Mutating a minibinder against an EthD domain-containing protein

The target is an EthD domain-containing protein from Mycenaceae, or possibly one domain of it: MASTTIRTDRVRLALLLNRKTGTTVEEFRRYWAEVHGPLIASIEIVKKNLLKYEQAYPNAELQAALKAGGANVPDLDWDGMAILEAESYAKIVETMQNEEFKNLGMADVDKFVSEMRLIPLDLLTVVDK

The starting binder has 64 residues: VFSPNSVSYYQWLDFMVQLRLIVLARDGVELTPEILEEARSRARFYREKARIWRRRRDAREAAQ

Folding the sequences together gives this model.
């Protein structure tokens, strides 16, 4: 069922990540997917508060194909996008203030990320299957 | 490690400044010029601290 109003039952926050200086895109992706992701998922406050934690990676092969075909494809100034979803920003704040999250999750970010930028998003669900 | 002598500590503080602004705005609190200037000042300070500790970490790792 289509909607014309912004959702009030959840919030989504995107984080743009730049890899640690001196590391390759492959090293960044491997660490984020295989080490950091499972670590975040293991944290109790994350299990309680987050409805989604997703890792979105630019598809360089498809971007190159689109550019070769003449499409107006932007140059990206980031290496990955974390997508967090929760019932409210208060749940995200609680997660970020949690001691286990700080000591495990935030401490681990420094091992593979040089910069992190926030994009708060509003959601309007037009098609929902 | 998460400590006052680490990049991650100041990245977290900067993140929390931004997240608190989002919460205030969503709760309908007026973001007065005073509130915004305080947030900008704190964010600049934390970002500068993170850059300093990054340079110290990078120099330490390069010396190994």
């Amino acid at each position: 069922m289509a909607s014309t109003t912004i959702r009030t039952d959840r919030v989504r926050l995107a984080l743009l990540l730049n890899r640690k200086t001196g590391t390759t895109v492959e090293e960044f992706r491997r660490y984020w997917a295989e080490v950091h992701g499972p670590l975040i998922a293991s944290i109790e406050i994350v299990k309680k508060n987050l409805l989604k934690y997703e890792q979105a990676y630019p598809n360089a092969e498809l971007q190159a194909a689109l550019k070769a075909g003449g499409a107006n494809v932007p140059d990206l100034d980031w290496d990955g996008m974390a997508i967090l979803e929760a019932e409210s920003y208060a749940k995200i704040v609680e997660t970020m203030q949690n001691e286990e999250f700080k000591n495990l999750g935030m401490a681990d970010v420094d091992k593979f990320v040089s910069e992190m930028r926030l994009i708060p998003l509003d959601l309007l669900t037009v098609v929902d299957k | 490690v998460f400590s006052p002598n680490s990049v991650s500590y100041y990245q977290w503080l900067d993140f929390m400044v931004q997240l608190r602004l989002i919460v205030l705005a969503r709760d309908g609190v007026e973001l007065t010029p005073e509130i915004l200037e305080e947030a900008r000042s704190r964010a600049r300070f934390y970002r500068e601290k993170a850059r300093i500790w990054r340079r110290r970490r990078d120099a330490r790792e390069a010396a190994q």

The target's site combines a helical side, including Tyr89, Met96, Met106 and Asp110, with strands bearing Leu15, Ser114, Met116 and Leu118. The binder lays its first helix and the preceding loop across this surface, while its second helix reaches the target's Ser114 and Lys20. Every structure and binding outcome here is computed, not measured. Each round mutates the binder, starting from the best design so far, and is judged against that design.

What does Gln11Leu do, given that this first-helix glutamine hydrogen-bonds to the backbone of the target's Ser114? Predicted binding is essentially unchanged, and the starting design stays. Leucine only grazes the target's Met106, Val109 and Met116. The hydrogen bond may be worth little, or these light contacts may offset its loss.

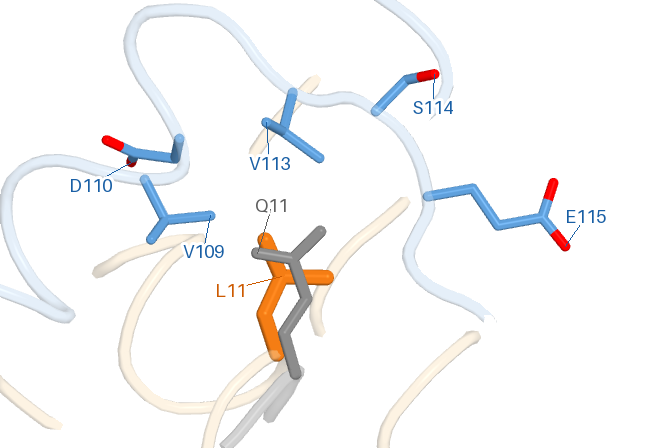
Gln11Leu is shown with the old side chain in gray, the new one in orange, and target residues including Val109 and Ser114 in blue. Each close-up shows one of several predicted models, with close polar atoms joined by dashes; the text goes by what most predictions agree on, which may be fewer bonds.

How does Gln11Asn/Met16Phe/Leu19Met fare? Along the first helix, Gln11 bonds to the target's Ser114, Met16 rests on its Met96 and Gln97, and Leu19 meets its Ile92, Val93 and Met96. Predicted binding is far weaker, and the set is dropped. The model finds no reliable placement for the binder. Reshaping two neighboring hydrophobic contacts may spoil the fit, but no single mutation can be blamed.

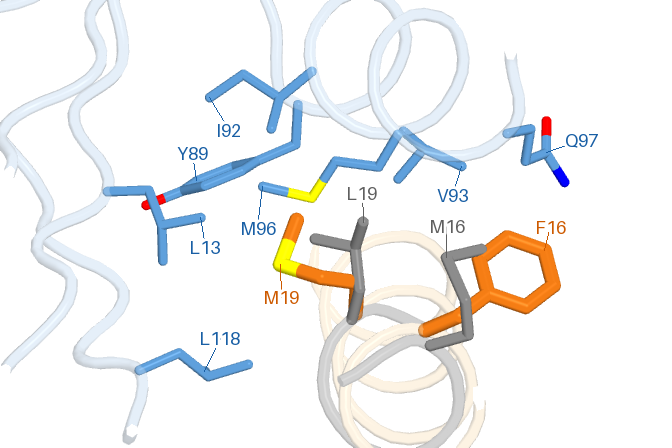
Leu19Met and Met16Phe appear beside the target's Ile92, Val93, Met96 and Gln97.

What about Phe2Leu, in the opening loop, where the ring lies against the target's Lys102 and Met106? Predicted binding is reduced, so the mutation is set aside. Leucine keeps both partners, adds the target's Ala107, and forms a backbone hydrogen bond to its Asn103. The binder's Ser8, Gln18 and Arg57 also gain contacts. These gains do not explain the result, though the broader ring may cover this patch better.

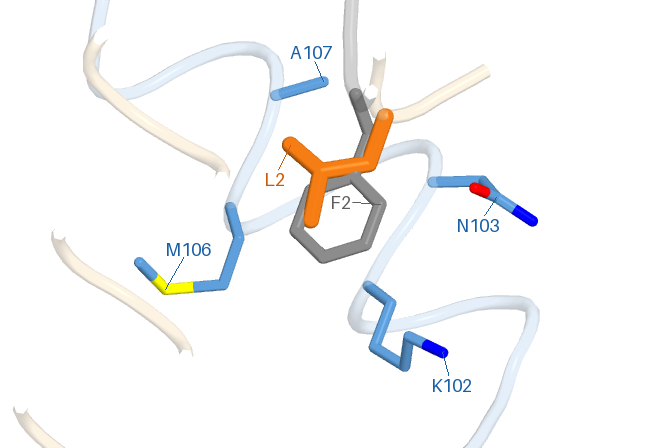
Phe2Leu is drawn with the target's Lys102, Asn103, Met106 and Ala107.

What happens with Trp12Leu? This first-helix tryptophan hydrogen-bonds to the backbone of the target's Met96 and presses against its Lys102 and Met106. The mutation is predicted to be very harmful and is discarded. Leucine touches all three residues, but its side chain cannot donate a hydrogen bond, and contacts shift along the helix. Tryptophan probably anchors the helix by combining a broad nonpolar face with a ring NH.

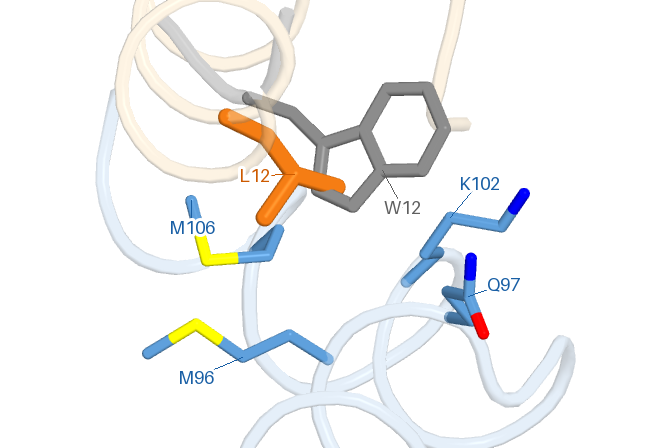
Trp12Leu sits among the target's Met96, Lys102 and Met106.

How does Leu19Tyr suit the hydrophobic patch that leucine occupies on the target's Ile92, Val93 and Met96? Predicted binding is greatly reduced, and leucine stays. No dependable bound structure emerges, so the new contacts are unknown. A rigid ring with a polar hydroxyl may be a poor match for this space.

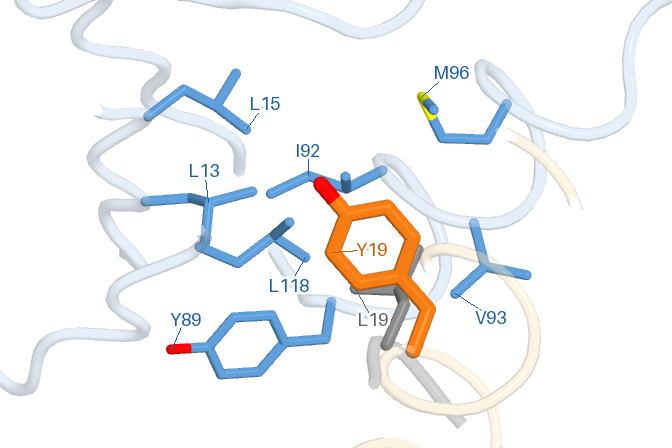
Leu19Tyr is shown near the target's Tyr89, Ile92, Val93 and Met96.

What comes of Phe2Leu/Phe15Leu/Glu61Asp? The binder's Phe2 touches the target's Lys102 and Met106, and Phe15 lies on the target's Leu15, Met96 and Leu118. Glu61, in the binder's second helix, forms a salt bridge with the target's Lys20. Predicted binding is improved, and this becomes the best design so far. Leu2 repeats its earlier contacts, Asp61 keeps the salt bridge, and the binder's new Leu15 meets the target's Met96, Met116 and Leu118. The binder's Ser8 also gains hydrogen bonds to the target's Met106 and Asp110. Since Phe2Leu alone is unfavorable, the benefit probably comes from the other mutations or from the combination.

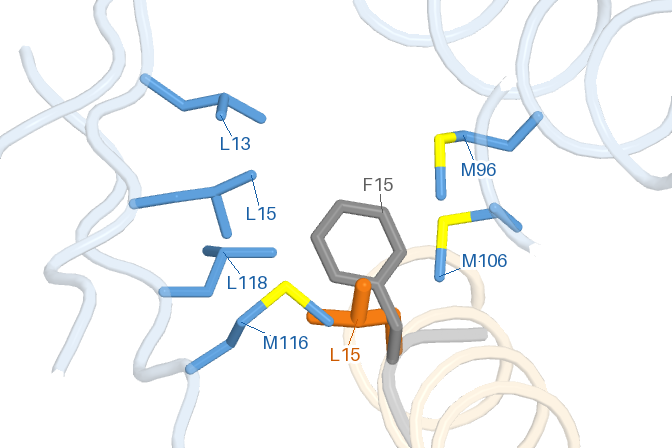
Phe15Leu appears with the target's Leu15, Met96, Met116 and Leu118.

What does the isomer swap Leu2Ile do? Leucine contacts the target's Lys102, Met106 and Ala107, with a backbone hydrogen bond to its Asn103. Predicted binding is weaker, so Leu2 remains. Isoleucine makes the same contacts, which leaves the difference unexplained. Branching next to the backbone may suit this loop less well.

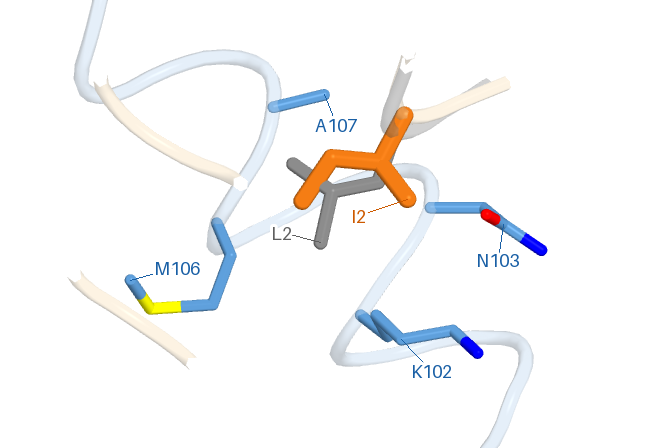
Leu2Ile is drawn beside the target's Lys102, Asn103, Met106 and Ala107.

How does the binder respond to Met16Leu/Leu19Glu/Arg54Ala? Met16 lies on the target's Met96 and Gln97, and Leu19 on its Ile92, Met96 and Leu118. Arg54, in the second helix, bonds to the backbone of the target's Ser114 and pairs with its Glu115. Predicted binding is much weaker, and none of these is kept. The binder's position becomes uncertain. Placing a negative charge in a hydrophobic patch is a plausible cause, although the round does not isolate it.

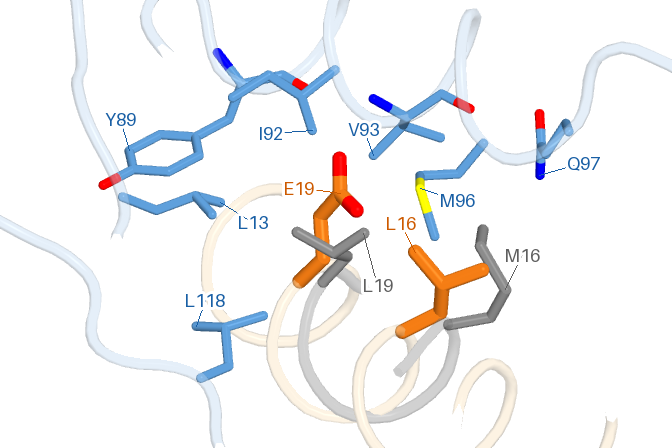
Leu19Glu and Met16Leu are laid onto the earlier design's pose, near the target's Ile92, Met96, Gln97 and Leu118.

What is the effect of Val23Ile, at a first-helix position touching the target's Tyr89? It is predicted to be harmless but brings no clear gain, so valine stays. Isoleucine also reaches the target's Val93, while the binder's Leu19 loses the target's Met96. One hydrophobic contact may simply replace another.

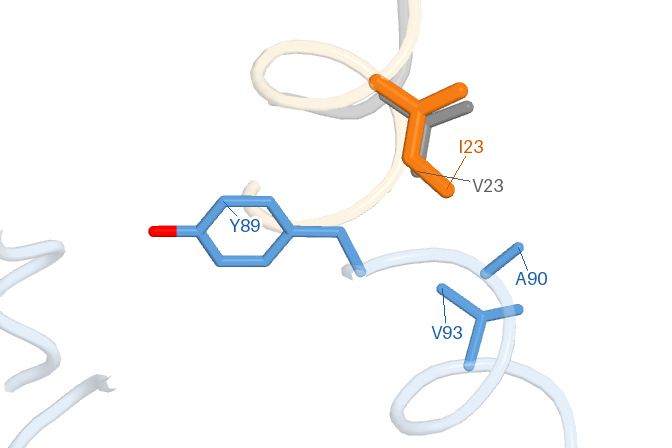
Val23Ile is shown with the target's Tyr89, Ala90 and Val93.

What does Gln11Leu do in the present design, where glutamine bonds to the backbone of the target's Ser114 and also touches its Met116? Predicted binding is stronger, making this the best design so far. Leucine gives up the hydrogen bond but rests against Met116, and the binder's Gln18 gains the target's Leu118. The same mutation makes no clear difference in the starting design, so context matters. Perhaps the smaller side chain at binder position 15, one turn away, lets leucine settle closer.

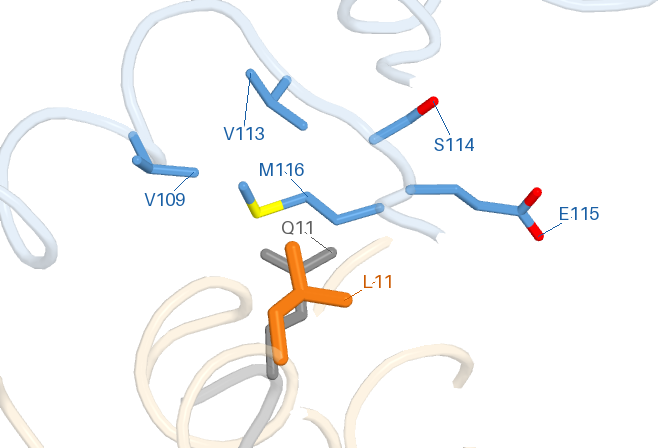
Gln11Leu appears beside the target's Val109, Ser114 and Met116.

What about Ser6Tyr, at a loop serine that only brushes the target's Asp110? Predicted binding is sharply reduced, and serine is retained. Tyrosine finds no lasting partner, and the binder's Leu2 loses its hold on the target's Lys102, Asn103 and Met106. Although the binder's Val7 and Ser8 gain contacts, the bulky ring probably rearranges the loop at a greater cost.

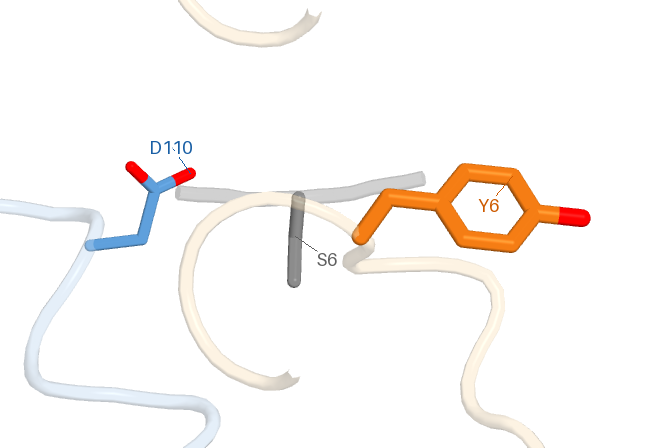
Ser6Tyr is drawn with the target's Asp110.

How does Leu2Thr fare, where leucine covers the target's Lys102, Met106 and Ala107 and bonds through its backbone to the target's Asn103? The mutation is predicted to be harmful and is not adopted. Threonine trades those contacts for a hydrogen bond to the Lys102 backbone, and the binder's Arg57 loses its salt bridge with the target's Asp110. This patch seems to prefer a larger, nonpolar side chain.

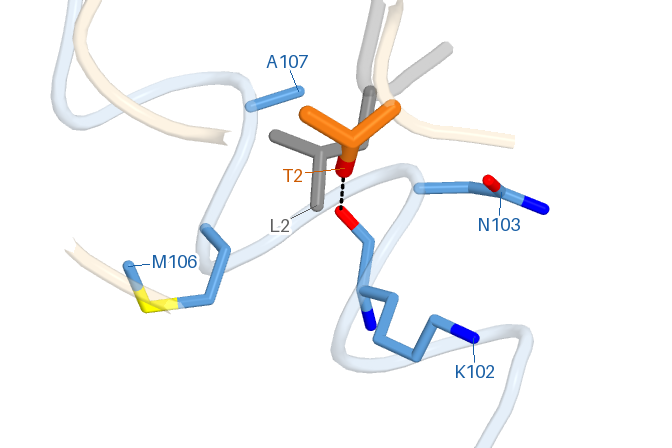
Leu2Thr sits near the target's Lys102, Asn103, Met106 and Ala107.

What follows from Ser8Ala/Ile22Glu/Ala43Ile? In the first helix, Ser8 bonds to the target's Met106 and Asp110 and touches its Val109, while Ile22 lies against its Tyr89 and Pro120. Ala43, in the second helix, has no stable target contact. Predicted binding is improved, and all three mutations are carried forward. Ala8 keeps serine's contacts except the Met106 bond, Glu22 keeps isoleucine's partners, and Ile43 stays off the interface. The binder's Arg26 gains a hydrogen bond to the backbone of the target's Leu121 and a salt bridge with its Asp122, though the binder's Leu11 and Leu15 lose some packing. Alanine may steady the helix and glutamate may orient Arg26, but their contributions cannot be separated.

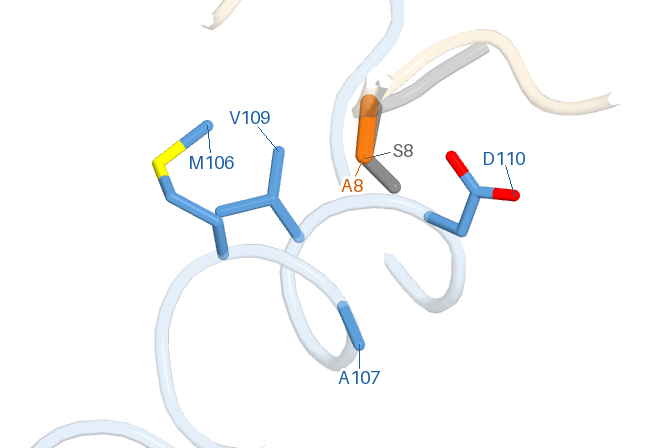
Ser8Ala is shown among the target's Met106, Ala107, Val109 and Asp110.

What does Glu22Phe do, where glutamate lies against the target's Tyr89 and Pro120? Predicted binding is far weaker, so glutamate stays. The ring keeps Pro120 but exchanges Tyr89 for the target's Leu118. The binder's Leu19 also loses Tyr89, and its Arg26 loses the bond to the target's Leu121. The added bulk probably disturbs this end of the helix.

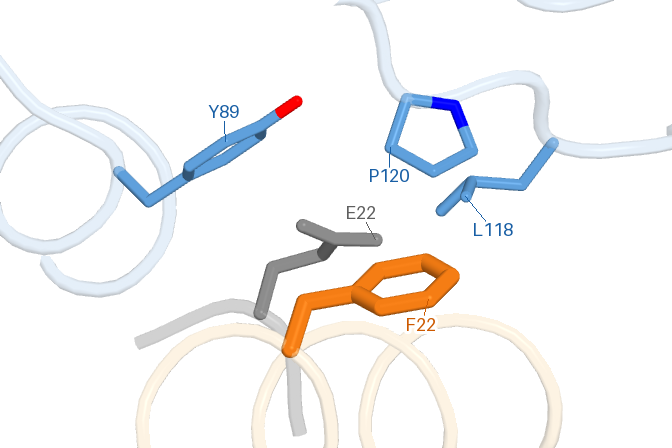
Glu22Phe appears with the target's Tyr89, Leu118 and Pro120.

How does Ala8Ile turn out? Alanine sits against the target's Val109 and Asp110, with a backbone hydrogen bond to the latter. The mutation is predicted to be strongly harmful and is dropped. Isoleucine adds the target's Val113, but binder positions 7 and 8 lose their backbone bonds to Asp110, and Leu2 parts from the target's Lys102 and Asn103. A large, branched side chain likely pushes the start of the helix out of place, outweighing new contacts farther along.

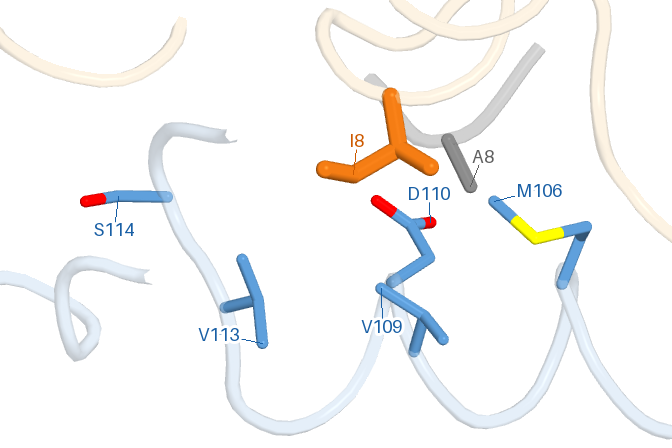
Ala8Ile is drawn beside the target's Val109, Asp110 and Val113.

What happens with Trp12Phe/Leu15Val/Glu22Asp? Trp12 bonds to the target's Met96 and covers its Lys102 and Met106. The binder's Leu15 touches the target's Leu15 and Met96, and Glu22 meets the target's Tyr89 and Pro120. Predicted binding is greatly reduced, and the set is rejected. The model cannot place this variant with confidence. All three side chains shrink, and losing tryptophan's hydrogen bond would echo Trp12Leu, but the cause remains uncertain.

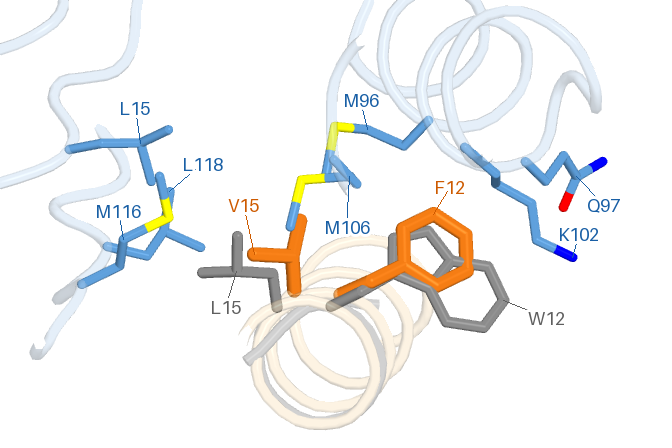
Trp12Phe and Leu15Val are laid onto the earlier design's pose, near the target's Leu15, Met96, Lys102 and Met106.

What is the effect of Arg54Leu, where arginine touches the target's Ser114 and hydrogen-bonds to its backbone? Predicted binding is about the same, and arginine is kept. Leucine still touches Ser114 without the bond, while the binder's Leu15 regains the target's Met116. The hydrogen bond appears to be either minor or readily offset.

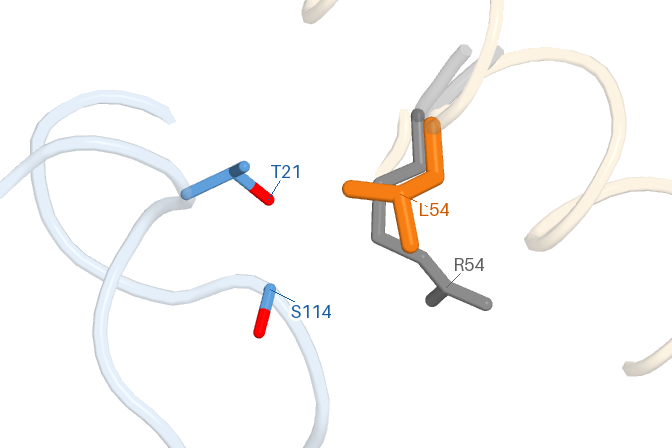
Arg54Leu is shown with the target's Thr21 and Ser114.

The best design overall carries Phe2Leu/Ser8Ala/Gln11Leu/Phe15Leu/Ile22Glu/Ala43Ile/Glu61Asp, has a confidently modelled interface, and is predicted to bind far more strongly than the starting design: VLSPNSVAYYLWLDLMVQLRLEVLARDGVELTPEILEEARSRIRFYREKARIWRRRRDARDAAQ

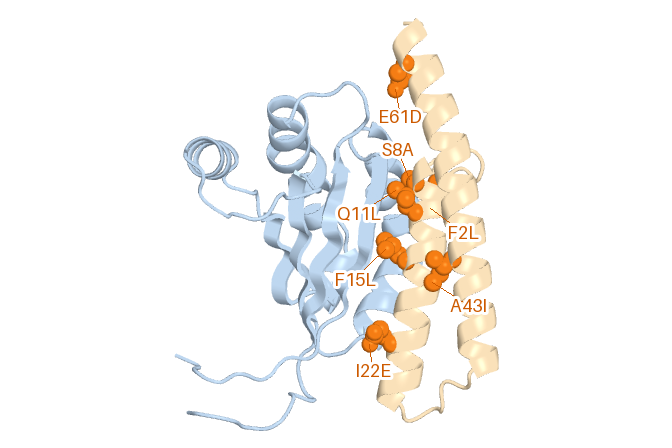
The whole final complex shows the target in pale blue and the binder in pale orange, with side chains that differ from the start as orange spheres.

What, then, does this target want from a binder? The predictions favor a helix with a closely fitted hydrophobic face: tryptophan at position 12 to bond to the target's Met96 backbone, and leucine at 19 beside its Tyr89 and Ile92. The favored face also has Leu15 and Met16, neither tested alone, and Leu11, whose value depends on context. Position 8 needs a small side chain that lets the helix backbone approach the target's Asp110. Position 2 suits a sizeable nonpolar residue, with leucine ahead of isoleucine and threonine, and phenylalanine ahead of leucine in the starting design.

Around this core, the favored design uses polar residues: Glu22 against the target's Tyr89 and Pro120, Arg26 paired with its Asp122, Arg57 bonded to its Asp110 and Val113 backbones, Asp58 bonded to its Thr21, and Asp61 paired with its Lys20. Binder positions 23 and 54 tolerate the substitutions tried singly. The predictions argue against replacing Trp12, against isoleucine at 8, and against aromatic bulk at 6, 19 or 22.